User: How does a binder cover a patch of exposed methionine, leucine and proline while accommodating the charged side chains and backbone groups around it? That is the problem at this site on a ferrous iron transporter FeoA-like domain-containing protein from Bacillota.

Target sequence: MNGERNLTELKVGDDATIARIDSADDKILKKLMALGVLPGMKVVLLQKFPSYVIKVGNTRIAADEAIARSIIVVKK

Starting nanobody (VHH): QLQLVESGGGLVQAGGSMRLSCAASGSISLNGMGWHRQAPGKQRELVAAILEKVTYYDDSVKGRFTISRDNTKNTVYLQMNSLKVEDTAVYYCARFDLRYSGLVYWGQGTQVTVSS

Modelled complex:
């Protein structure tokens, strides 16, 4: 629709900018914020298997598929 | 319209301390708040963020910087201790919405200069 994707829709090596977190669970929102997953931050997809690994700032974050689907980005 | 005004910056010797304040023109109680910095020749980077009681710190400032907020004063603070020359930057206050819009509102910045 407007160029937005979730992380599962990226290819390894893609970079993007975080737009928002699409989750109804406040615990997930707060955990991701505590890891630096914030609107406007650049993200690079490093791995999809066996789990998602992304780089945000200087932090590498492992995420399961449900969390990866909740992270909405705009691909470059 | 929301305005964010930073204050408290200036010149400080390495090893010293400084407290930045960011006054918002409206309520901040339902939003994430943060501090970013931009050093000469570098991109703006996230330093610290707070939503309710949950905090984030960049590894370069952990243990030295503390973010806090006072929702009754619509103010967020950054306490900076054990300052290093590498902390020299313009510090920007930000308000953000993690969920719905993703919008980030910026202040105009306050200069922090750490001399050796």

Advisor: Burying nonpolar surface generally helps, but polar groups that give up water need new partners. All structures and changes in binding described here are computed, and none has been checked by measurement. Numbering runs sequentially along each chain rather than by an antibody scheme. Each step is compared with the parent, the best design so far.

User: The binder's F96, in CDR3, rests against target L38. What does F96W do?

Advisor: The predicted effect is strongly negative. The variant has no reliable bound arrangement, so its contacts are uncertain. The larger indole may fit poorly where the phenyl ring sits.

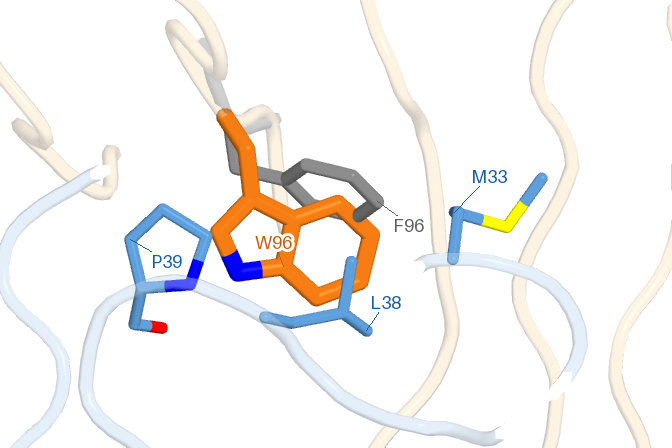
F96W is shown with the old side chain in gray, the new one in orange, and target M33, L38 and P39 in blue. These views use one predicted model apiece and draw its polar contacts as dashes; only those that persist from model to model count as bonds in the text.

User: In CDR3, L98 touches target M33, L38 and P39 and makes a backbone-to-backbone hydrogen bond with I21. Binder R99 forms a salt bridge with target D26, hydrogen-bonds to the S23 backbone and lies against L29. What about L98K with R99F?

Advisor: The pair is expected to reduce affinity greatly, and no dependable pose emerges. Placing a charge among nonpolar residues is a plausible cost, though this step cannot separate the substitutions.

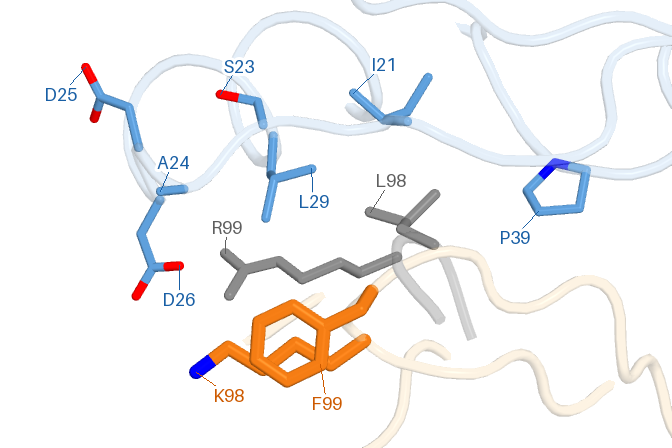
L98K and R99F are overlaid on the parent's pose near target I21, S23, D26, L29 and P39.

User: In CDR2, E52 contacts target K30 and pairs with its charge, while binder V54 sits against target K30, M33 and A34. How do E52Y and V54Y fare?

Advisor: They are heavily disfavored by the calculation, leaving the binder's placement uncertain. Removing an acid near the lysine could matter, as could crowding the target helix with aromatic rings.

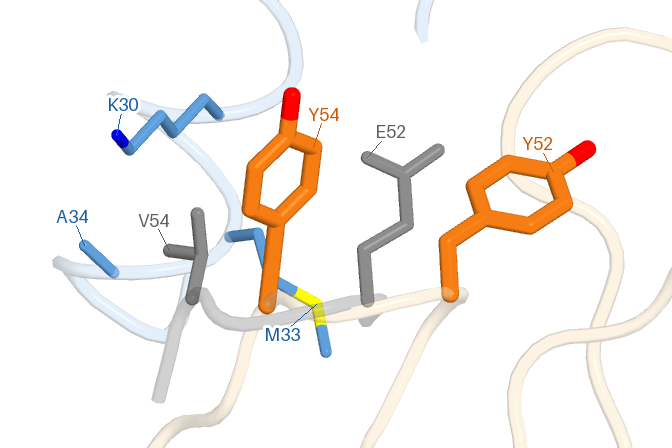
E52Y and V54Y appear with target K30, M33 and A34.

User: Suppose F96L and R99L replace the ring on target L38 and the arginine paired with target D26?

Advisor: A large reduction in affinity is expected, with no trustworthy pose to inspect. Leucine may be a poor substitute for the flat ring at 96, but either substitution could be responsible.

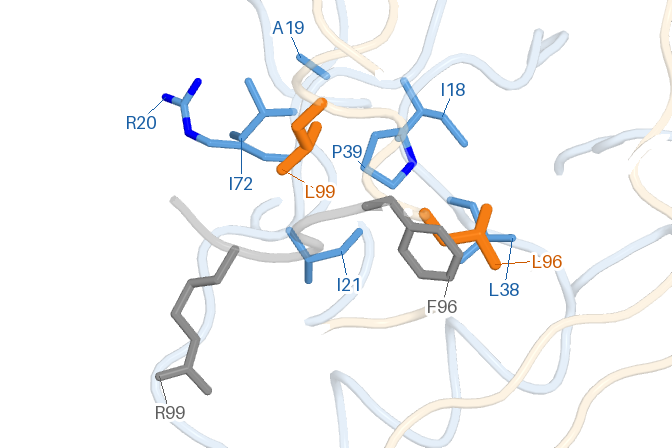
F96L and R99L are laid onto the parent's pose beside target R20, I21, L38 and P39.

User: What about L98K alone, at the leucine facing target M33, L38 and P39?

Advisor: Its predicted effect is strongly negative, so lysine is enough to do harm. The new contacts are unresolved, but the likely cost is stripping water from a charged amine against a nonpolar surface.

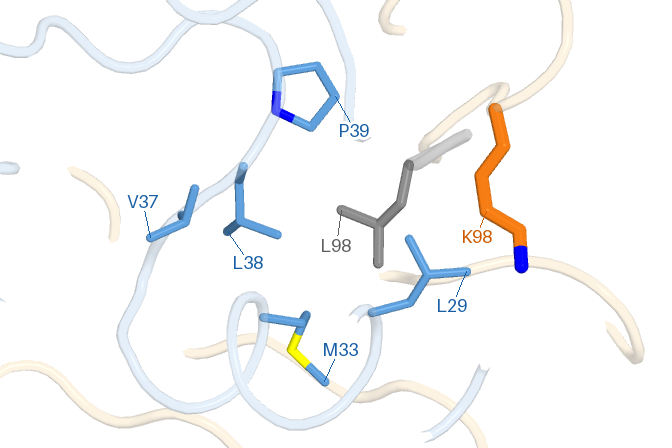
L98K is superimposed on the parent's pose among target L29, M33, L38 and P39.

User: Y56 in CDR2 lies across target M33, A34, L35 and G36. What happens when Y56I is combined with F96Y, at the ring touching target L38?

Advisor: The calculation disfavors the combination and cannot place it reliably. Isoleucine may cover less of the helix end, or the added hydroxyl at 96 may lack a partner.

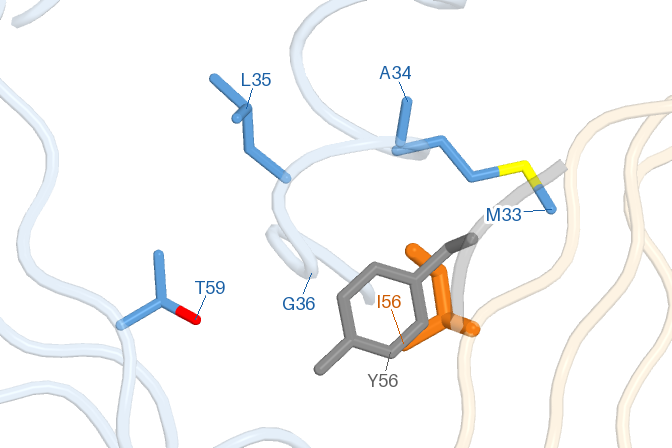
Y56I is drawn with target M33, A34, L35 and G36.

User: And Y56N with R99H, changing that same tyrosine and the arginine that reaches target S23, D26 and L29?

Advisor: This is expected to reduce affinity. No convincing complex is available to explain it, although a small, polar asparagine would plausibly lose some of tyrosine's packing. The histidine's share is unknown.

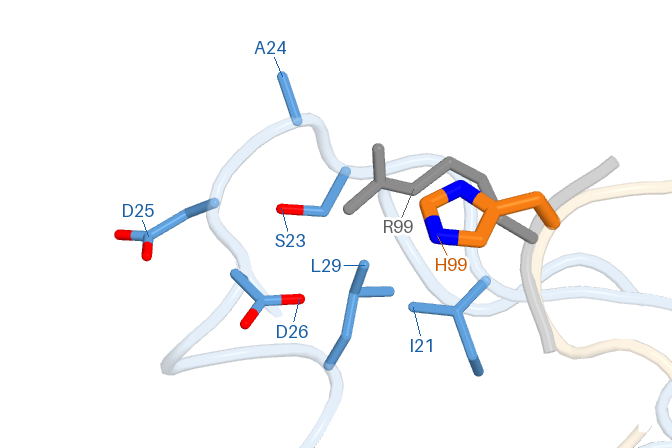
R99H is shown near target I21, S23, D26 and L29.

User: Y100 in CDR3 only grazes target R20. How does Y100R compare?

Advisor: The predicted effect is positive, and this variant becomes the parent. R100 itself just brushes target A19 and R20, but its neighbors gain contacts: binder L98 reaches target L29, and binder S101 hydrogen-bonds to target E4 and rests on A19. The benefit therefore seems indirect, perhaps through the way the loop settles.

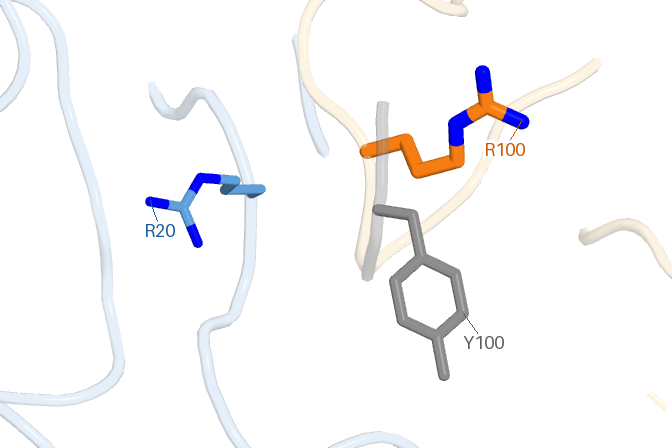
Y100R appears beside target R20.

User: Binder E52 has its salt bridge to target K30, and binder L98 now touches target I21, L29, M33, L38 and P39. What do E52D and L98M do?

Advisor: Together they are favored by the calculation, and both carry forward. D52 keeps the salt bridge. M98 keeps the backbone bond to target I21 and lies against L29, M33 and L38. No added contact explains the gain. Flexible, unbranched methionine may fit more comfortably, but this step cannot assign the credit.

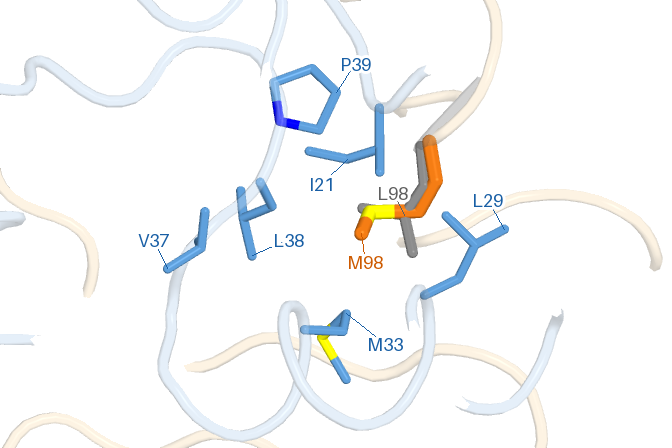
L98M is shown among target I21, L29, M33, L38 and P39.

User: In CDR2, L51 leans on target M33, and T55 lightly touches target M33 and A34. What follows from L51G with T55F?

Advisor: Affinity is expected to drop sharply, and the bound geometry is uncertain. Glycine removes a nonpolar side chain and may loosen the loop, while phenylalanine adds bulk that might not fit.

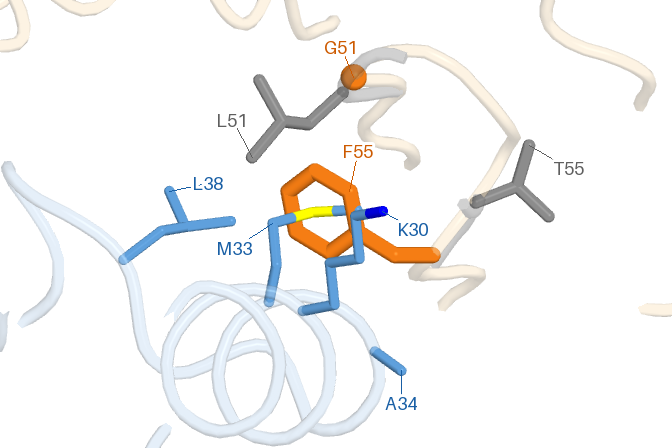
L51G and T55F are placed on the parent's pose near target K30, M33, A34 and L38.

User: Binder M98 contacts target L29, M33 and L38. Binder R99 engages target D26, L29 and the backbone of S23 and A24. How about M98L with R99V?

Advisor: The predicted effect is negative and large, without a credible pose. Both replacements are branched and might distort the loop's fit, but their separate costs cannot be read from this pair.

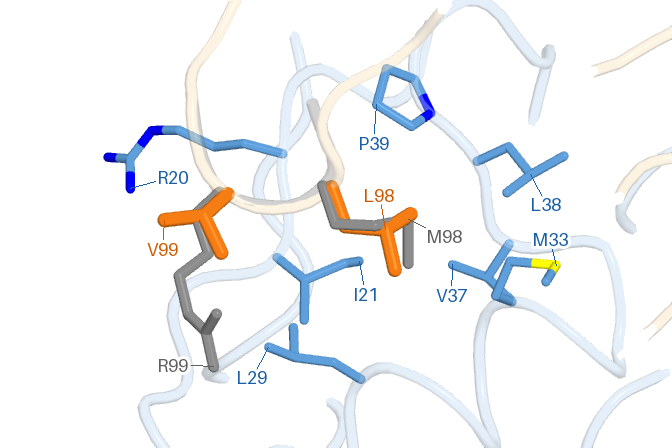
M98L and R99V are drawn with target I21, L29, M33, L38 and P39.

User: Neither N31 in CDR1 nor K53 in CDR2 has a consistent target contact. What comes of N31Y and K53D?

Advisor: They are expected to enhance affinity, and both join the parent. D53 forms a salt bridge with target K30, while Y31 still has no lasting contact. Swapping a positive charge for a negative one near the lysine is an attractive explanation, although neither substitution is tested alone.

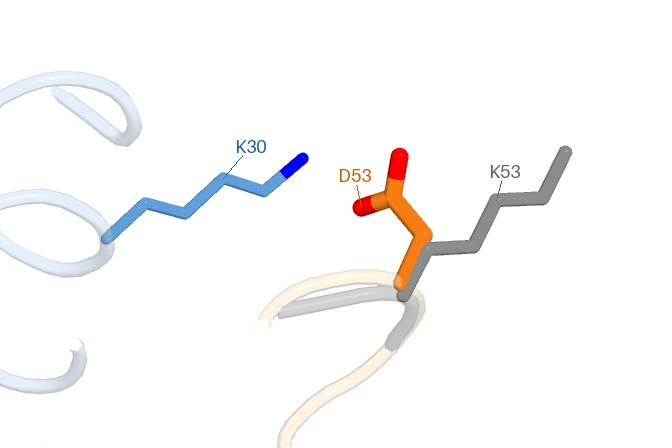
K53D appears with target K30.

User: D97 in CDR3 skims target P39, and binder R99 still meets target S23, D26 and L29. What about D97S with R99T?

Advisor: The predicted effect is roughly neutral, so the parent stays. S97 remains at the edge of target P39. T99 keeps contact with target L29 but loses the salt bridge and hydrogen bond. Those polar contacts thus look dispensable here, unless serine compensates, which cautions against blaming the earlier paired losses on removing arginine.

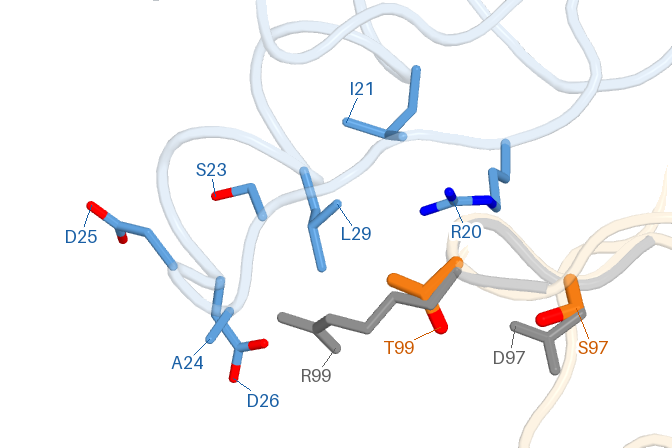
D97S and R99T are shown with target I21, S23, D26 and L29.

User: Binder V54 touches target K30, M33 and A34, and binder F96 now meets target M33, L38 and P39. How do V54W and F96I turn out?

Advisor: The calculation strongly disfavors them. W54 retains target K30 and A34, and I96 retains only target L38, so both lose M33. The salt bridge from binder D53 to target K30 also disappears. Tryptophan may displace CDR2, while isoleucine may span too little of the patch.

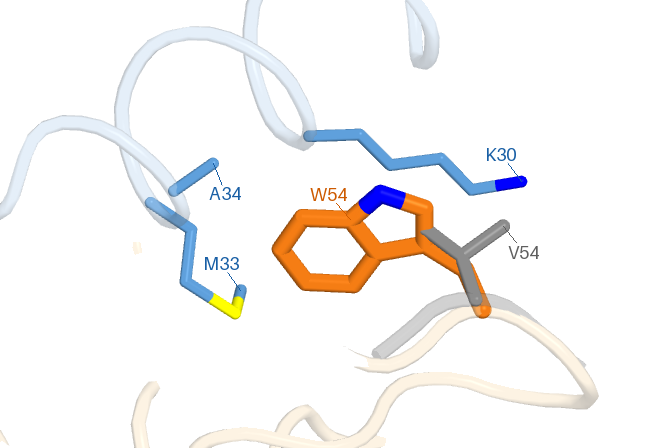
V54W is shown near target K30, M33 and A34, with the parent laid onto the variant's pose.

User: In this parent, Y56 covers target A34, L35 and G36. What does Y56I do by itself?

Advisor: It is expected to reduce affinity. I56 touches target M33 and A34 but misses L35 and G36, and a new contact between binder M98 and target P39 does not make up the difference. Tyrosine's reach across the helix end probably matters.

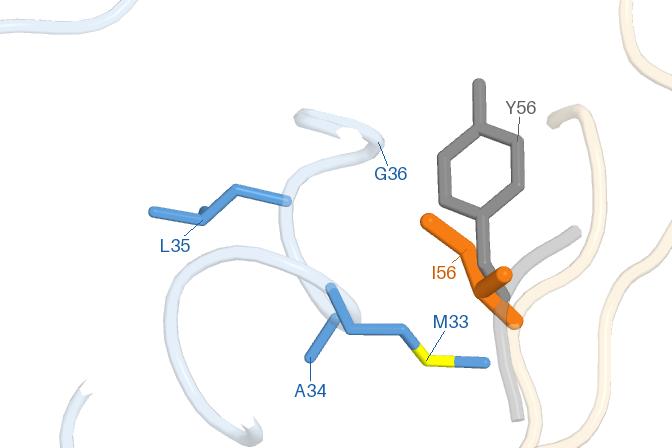
Y56I appears against target M33, A34, L35 and G36.

User: And M98L alone, where methionine lies against target L29, M33 and L38 and shares a backbone bond with I21?

Advisor: The predicted effect is strongly negative. L98 keeps the backbone bond and touches target I21, L29, M33 and P39, but not L38. Nearby, the hydrogen bonds from binder R99 to target S23 and from binder S101 to target E4 are lost. This isolates a preference for methionine in this parent, possibly because branched leucine shifts the surrounding loop.

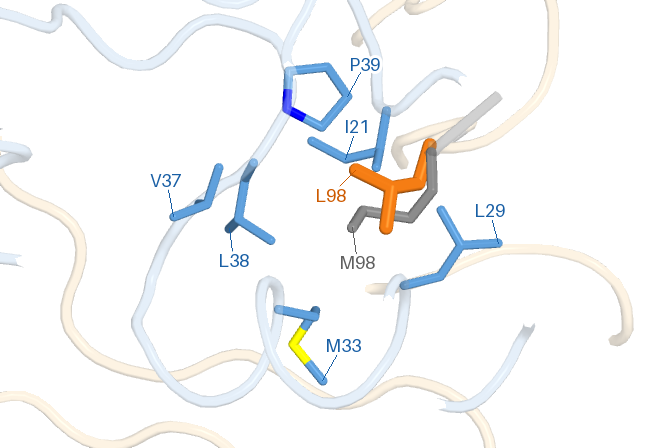
M98L is drawn among target I21, L29, M33, L38 and P39.

User: Which design ranks highest overall?

Advisor: The variant carrying N31Y, E52D, K53D, L98M and Y100R does. The calculation favors it far above the start and models its interface with confidence.

Its sequence: QLQLVESGGGLVQAGGSMRLSCAASGSISLYGMGWHRQAPGKQRELVAAILDDVTYYDDSVKGRFTISRDNTKNTVYLQMNSLKVEDTAVYYCARFDMRRSGLVYWGQGTQVTVSS

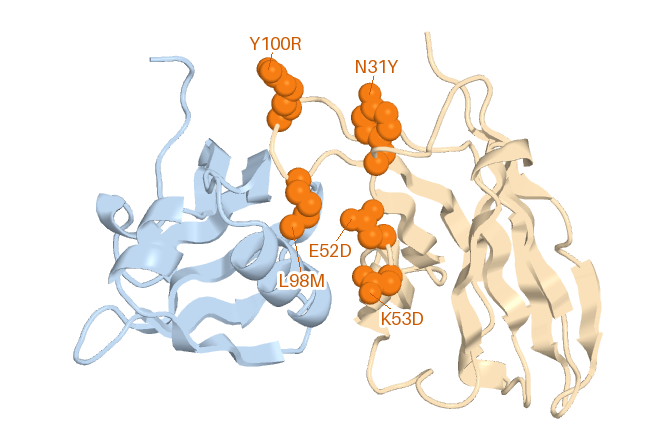
The whole final complex has the target in pale blue, the binder in pale orange, and side chains that differ from the start as orange spheres.

User: What does this target want from a binder?

Advisor: The predictions favor closely fitted nonpolar side chains over target L29, M33, L38 and P39. On the binder, that means methionine at 98, its backbone bonded to target I21, and phenylalanine at 96. Binder L51, V54, V104 and framework L46 extend the packing, while tyrosine at 56 spans target A34 through G36.

At the rim, the favored design offers an acid to target K30 through binder D53 and hydrogen bonds to target E4 and R20 through binder S101. Arginine is preferred to tyrosine at binder position 100 despite little direct contact. Binder R99 pairs with target D26, though threonine is tolerated there alongside D97S.

The predictions argue against lysine or leucine at binder position 98, tryptophan at 96 and isoleucine at 56. Bulky rings at 54 or 55 and glycine at 51 also look unfavorable, though that evidence comes only from paired substitutions.